# Mutating a minibinder against a Chitinophaga lipocalin-like protein

The target is a lipocalin-like domain-containing protein from Chitinophaga.

Target sequence: MALCVLGLSACKKDHEDKPGSANTLTVSVNGKSYTSSSKDFVMFIDTITARSTDQVTNLAYEISGPMSGGQQVGLYINTVNGQLPAGEYTNTTDAENAMYWSETLNARDFYATTPQYGITINLTRSDSSFIEGTFSGKLAYTSDGTKTVELTSGQFKVDLKSPYIVHQRL

Starting binder: GIRFEIKDGALVGIVDEKYPKNDLRYTHLNFKRAIYELSKKSPNPIPLELDVEPDKDEPGMYKLKPFVYNVSDPEEVKKALRDIIN

Here is the predicted structure of the unmutated complex.
């Protein structure tokens, strides 16, 4: 009797049934498609504290996924009043949302958001369990702003249950 | 690059890069990944604390202050981090 109840409860659940298996991150870079495996995903929650006041001034989410060829893509999404509502996130001066594309792990230089080019991250789902959305934009190389890449058709879904906490003091 | 030293029984991480602007979006890209990989091997999370300051010698440049980790076996952790980064 007790064995049957536990098994039936597991079978009746129709939500996420495997940890980490629901995480996705895909993007096209200059027309070439890349996919990150859910086992290599990491989500950071960045808490930023102002050095002068010792008060938290920003809370951001960063999604990072390595690709099979050694590349890495990342999204940096600033919260709005400590929340992450569904909607559009851009790289204006006040918003400071960002993306990056690294051609190799541990590269000193990589492609990143700059003021000259726009990026958009569109959160289509944001609740206590997951964030999900799309992204696109143009990035410039950190040591040579004339070198650029175009990111298109970006998509992600990430589980909020096991973030890696980062504390930054500025 | 990052390198690790042991000082006063603690593991100290040193980032030798300088940045023209304090920009959180890329100052720690590869370092965050390395510390995350180490944290997966530890029974306790190893939080990443980033302390950024202006560089005294180059106006307009910023650097990360050294990181201090109080771990029970600093030599073992240092070896593991070298293997992860390489």

Nothing here has been tested experimentally: all structures and binding effects are model predictions.

## Round 1: R25Y, H28Y, L48F

Problem: Evaluate R25Y, H28Y and L48F: better binder, worse binder, or equivalent?

Solution: Worse, the model predicts. Two tyrosines enter the first helix and a phenylalanine enters a loop, but neither this variant nor the starting design docks convincingly.

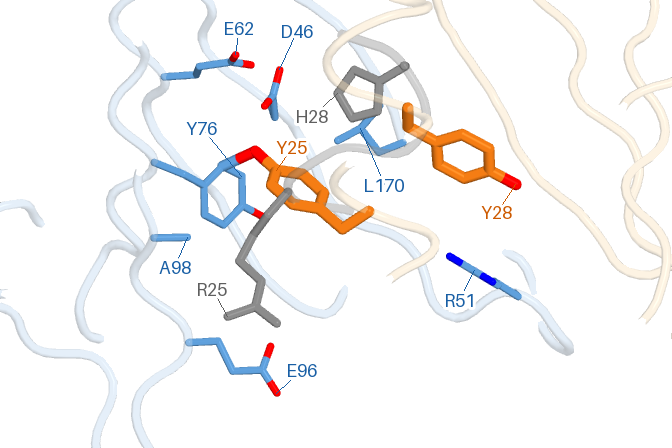
R25Y and H28Y near target Y76 and E96, with old side chains gray, new ones orange and target residues blue. Here and below, any dashes link polar atoms that lie close in one sampled model; the discussion ignores those that don't recur across predictions.

## Round 2: R25H, R33L, S39I, P47L

Problem: How would R25H, R33L, S39I and P47L change the interaction?

Solution: They are predicted to weaken it. The first helix becomes greasier, but placement stays uncertain, so contacts offer no explanation.

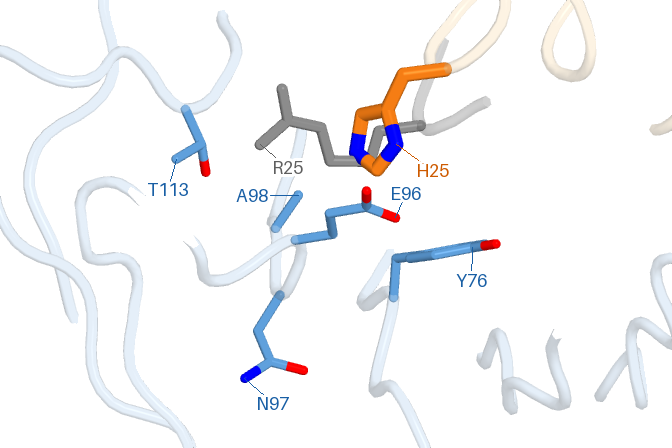
R25H near target Y76, E96 and A98.

## Round 3: L24M, K32V, D51L

Problem: Is the L24M, K32V, D51L variant worth pursuing?

Solution: No, it is expected to bind worse. Replacing charges in the first helix and third strand with hydrophobic groups yields no reliable pose.

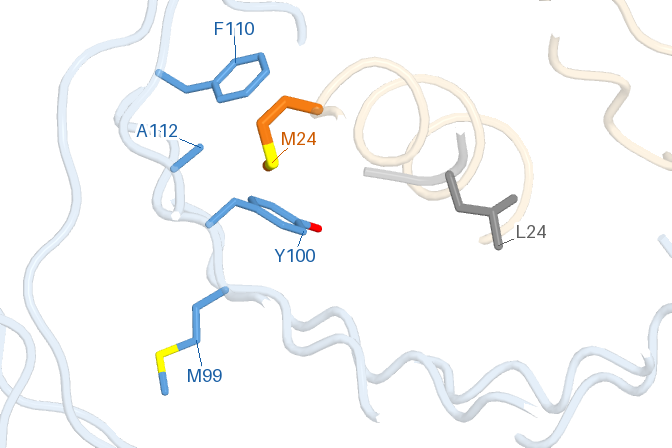
L24M near target Y100 and F110, with the old binder overlaid on the new pose.

## Round 4: H28Q, K32G, P47Y, E49S

Problem: Do H28Q, K32G, P47Y and E49S reduce the binder's hold?

Solution: Yes, the predicted hold is reduced. Glycine can destabilize a helix, but with docking unresolved, that is only a guess.

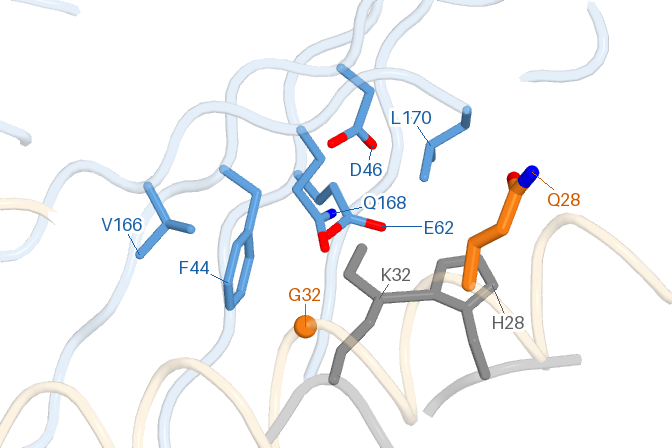
K32G and H28Q near target F44, D46 and E62.

## Round 5: R25G, Y26F, L50E, E53K

Problem: Will R25G, Y26F, L50E and E53K let the binder engage more strongly?

Solution: No, less strongly in the model. These first-helix and third-strand mutations produce no trustworthy contacts. The starting design remains the current lead.

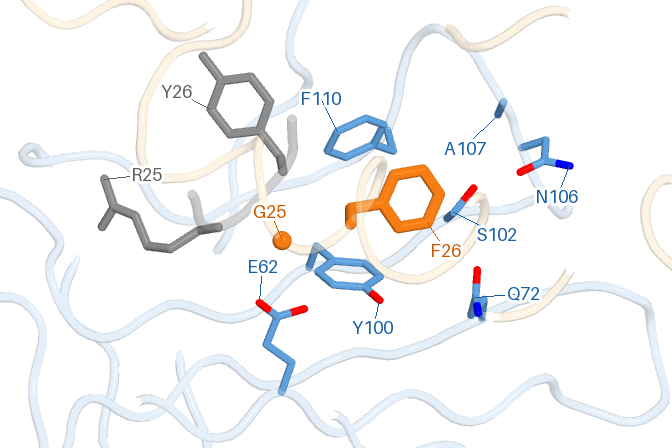
Y26F and R25G near target Y100 and F110.

## Round 6: D23H, R33M, P45K, D83K

Problem: Do D23H, R33M, P45K and D83K leave binding intact?

Solution: Yes, and predicted binding improves. A credible pose appears. On the first helix, M33 rests against target V42 and F44, a hydrophobic patch that plausibly suits methionine better than charged arginine. H23 grazes target T142, while K45 and K83 make no lasting contact. No mutation is isolated, and all four carry forward.

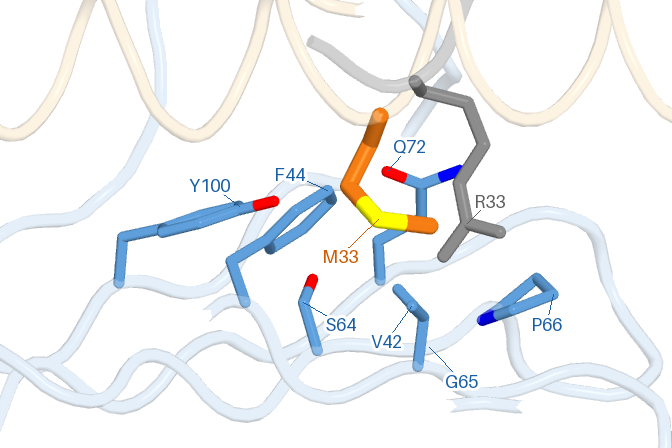
R33M beside target V42 and F44.

## Round 7: Y26F, L29V

Problem: Evaluate Y26F and L29V: better, worse, or equivalent?

Solution: Far worse, by prediction, and the pose dissolves. In the current lead's first helix, Y26 touches target A98, F110 and A112 and hydrogen-bonds to T113's backbone, while L29 leans on target Y100. Valine is shorter and less helix-friendly than leucine, but this pair cannot separate the two effects.

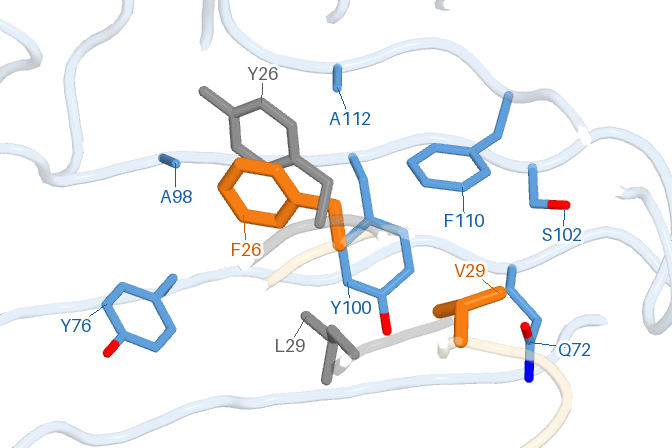
Y26F and L29V near target A98, Y100 and F110.

## Round 8: I2Y, L24Q, Y26I, K32H

Problem: How would I2Y, L24Q, Y26I and K32H change the interaction?

Solution: They would greatly weaken it, the model suggests, leaving no dependable pose. Y26I removes an interface ring. K32 lay against target F44 and formed salt bridges with D46 and E62, which shorter, mostly neutral histidine is unlikely to replace. I2's backbone bonded to target N106; L24 had no steady partner.

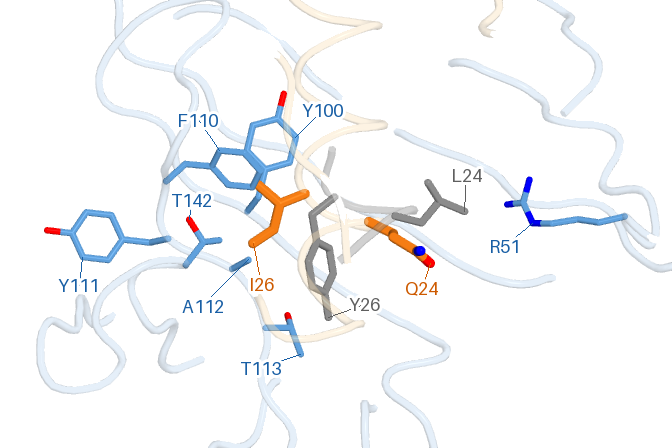
Y26I and L24Q near target Y100 and F110, with the variant overlaid on the earlier pose.

## Round 9: H28M, E37R, I46L

Problem: Is the H28M, E37R, I46L variant worth pursuing?

Solution: Yes, it is predicted to bind better, and becomes the current lead. Like the glutamate before it, R37 only brushes target D40, but its positive charge probably suits that acid better. M28 and loop residue L46 now skim target Q168 and Y164, respectively. Elsewhere, binder K21 pairs with target E96, H23 meets F110, and L29 meets S64.

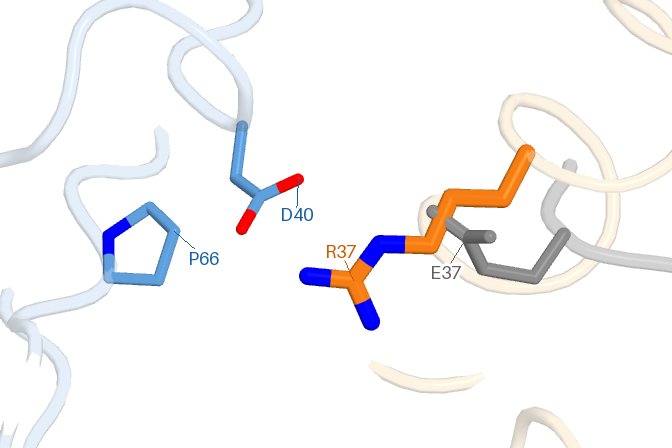
E37R near target D40 and P66, with the old binder overlaid on the new pose.

## Round 10: Y26F, I84V

Problem: Do Y26F and I84V reduce the binder's hold?

Solution: No, the modelled hold becomes firmer, and both are kept. Y26 had been contacting target Y100 and F110 and hydrogen-bonding to S102. F26 instead nestles among target Y76, A98, M99, Y100 and F110, largely nonpolar company for a ring without a hydroxyl. Binder N30 gains a hydrogen bond to target Y100, though L48 leaves target Y164. V84, on the second helix, just grazes target N106.

Y26F appeared in two unsuccessful variants, so accompanying mutations or background evidently matter.

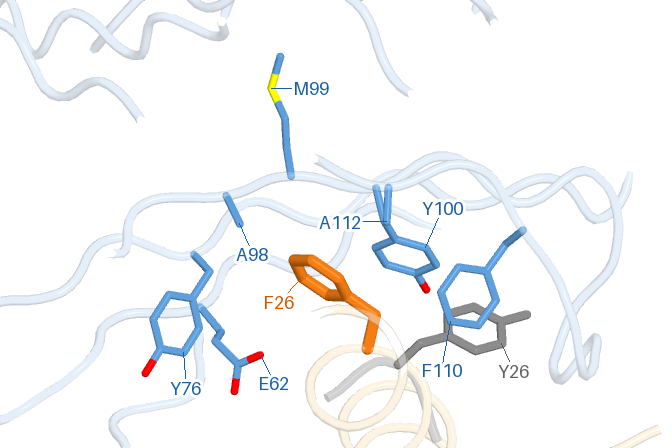
Y26F among target Y76, A98, Y100 and F110.

## Round 11: G13V, P20S, Y36F, K79R

Problem: Will G13V, P20S, Y36F and K79R let the binder engage more strongly?

Solution: Yes, more strongly in the prediction, and all four carry forward. Only position 36, on the first helix, contacts the target, with either ring resting on V42, F44 and Y164. Dropping the hydroxyl may suit this greasy patch, though the other mutations could act indirectly. Binder F26 gains target G74, while L50 loses V166.

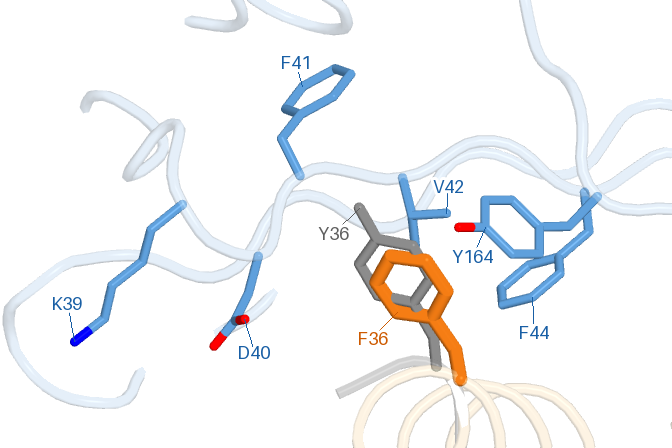
Y36F against target V42, F44 and Y164.

## Round 12: N22F, K40R, I85V

Problem: Do N22F, K40R and I85V leave binding intact?

Solution: No, predicted binding is badly impaired. F22 touches target P115 but cannot make asparagine's hydrogen bond to the T113 backbone. R40 keeps lysine's bond to the backbone of target K39 but loses the D40 salt bridge. Shorter V85 no longer reaches target R108. These losses probably outweigh binder R25's and M28's new contacts.

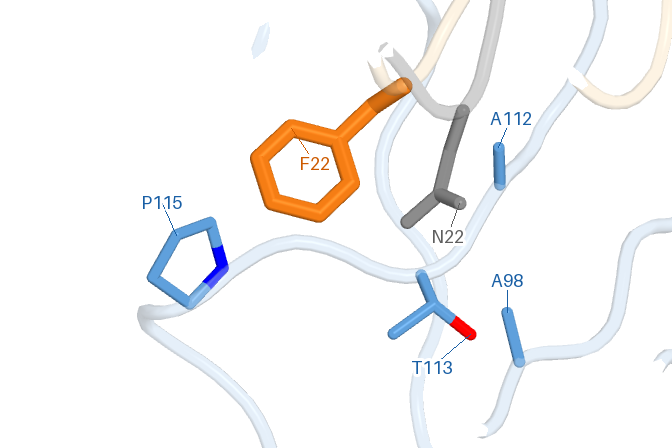
N22F near target T113 and P115.

## Round 13: Y19F, F67Y

Problem: Evaluate Y19F and F67Y: better, worse, or equivalent?

Solution: Much worse, according to the model. Neither position, in a loop and the fifth strand, steadily touches the target before or after. Binder F26 loses target G74 and L50 regains V166, but that hardly explains the drop.

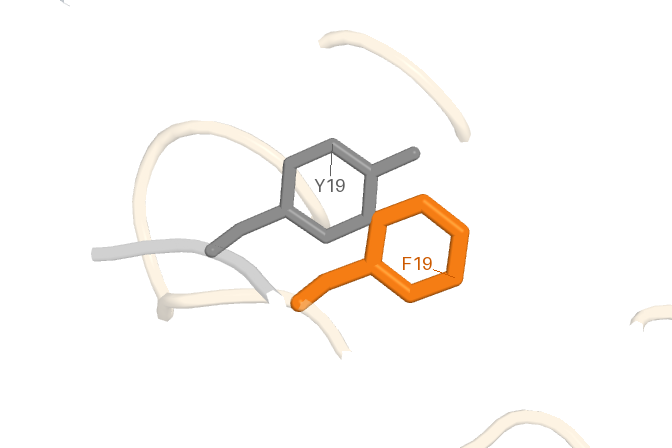
Y19F, with no target residue close enough to draw.

## Round 14: H23N, F36M, R37K, V84N

Problem: How would H23N, F36M, R37K and V84N change the interaction?

Solution: They are expected to weaken it sharply. H23 lay against target F110 and T142 and bonded to R108's backbone; smaller N23 only skims the first two. M36 loses target V42, K37 loses arginine's salt bridge to target D40, and binder N30 releases target Y100. New contacts from binder L48, L50 and N84 apparently cannot offset the looser helix.

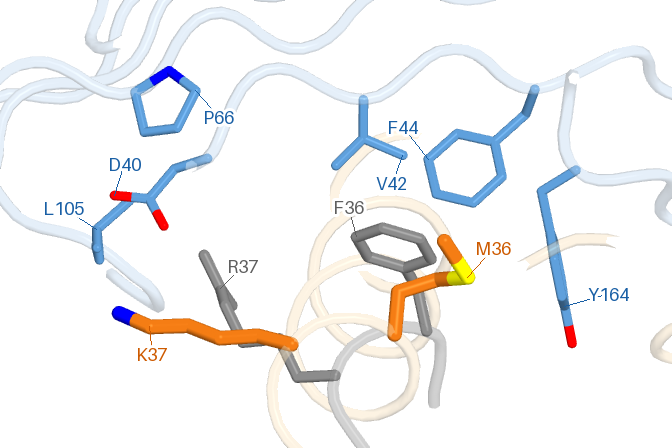
F36M and R37K near target D40, V42 and F44.

## Round 15: H23Y, F26Y, V84I

Problem: Is the H23Y, F26Y, V84I variant worth pursuing?

Solution: No, its computed binding is worse. Y23 keeps target F110 and T142, exchanging the R108 hydrogen bond for bonds to D109 and T142. I84's backbone bonds to target N106. Y26 bonds to target S102 and A107's backbone but abandons G74, Y76, A98 and M99, while N30 loses Y100. Together with round 10, this suggests that nonpolar packing at position 26 outweighs extra hydrogen bonds.

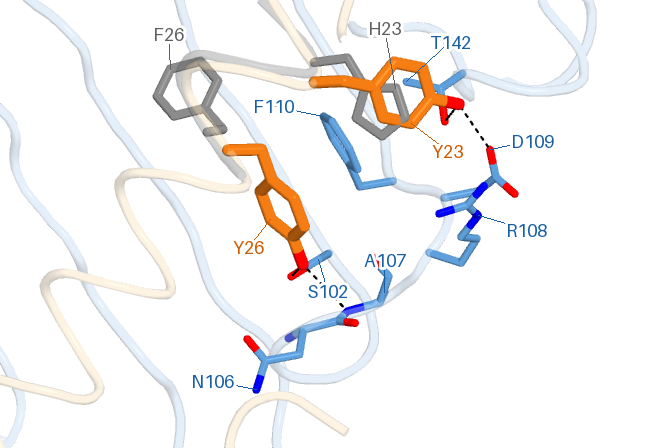
F26Y and H23Y near target S102, D109, F110 and T142.

## Round 16: N22D, L48R, K83R, I85K

Problem: Do N22D, L48R, K83R and I85K reduce the binder's hold?

Solution: Yes, the predicted hold falls steeply, and no reliable pose remains. Charges replace N22, which bonded to target T113, and the loop residues L48 and I85, which rested on target V166 and R108. Arginine beside valine and lysine beside arginine are plausible mismatches. K83 had only grazed target N106.

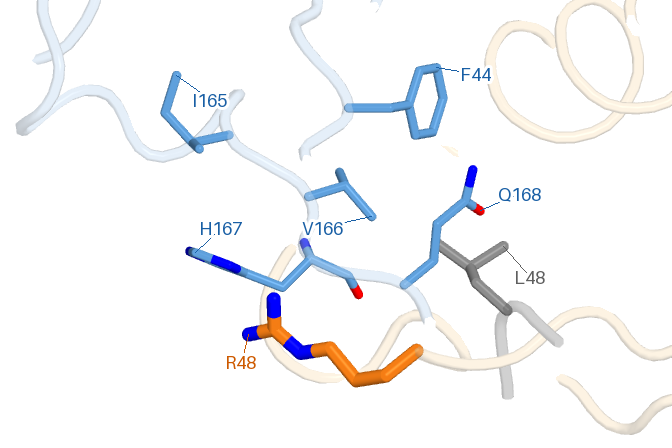
L48R near target V166.

## The overall best design

Round 11's design is the best, with a confidently modelled interface and far better predicted binding than the start. It combines the mutations from rounds 6, 9, 10 and 11.

Final binder: GIRFEIKDGALVVIVDEKYSKNHLRFTMLNFKMAIFRLSKKSPNKLPLELDVEPDKDEPGMYKLKPFVYNVSDPEEVKRALRKVIN

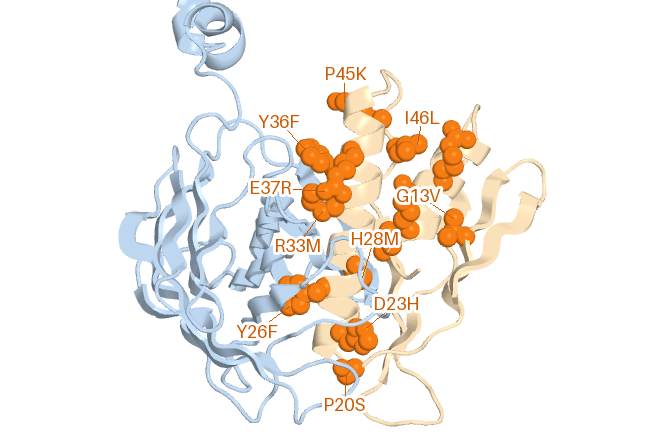
The final complex, with the target pale blue, the binder pale orange and mutated side chains as orange spheres.

## What this target wants

The predictions favor a helix laying hydrophobic side chains across the target's strands: F26 among target Y76, A98, Y100 and F110, with L29, M33 and F36 around target F44. Phenylalanine appears preferable to tyrosine at both aromatic positions.

Complementary charges flank this core. Binder K21 and R25 pair with target E96, K32 with D46 and E62, R37 and K40 with D40, and E17 with R108. Binder N22, H23 and N30 supply hydrogen bonds. The binder's third strand adds backbone pairing, L50 and V52 joining target H167 and R169, while D51 pairs with target R51.

Because mutations came in groups, individual lessons are tentative. The predictions disfavor shrinking the hydrophobic core, disrupting salt bridges, replacing N22 or H23, and putting charges at L48 or I85. Even conservative swaps away from the interface, such as Y19F with F67Y, can be costly in the model.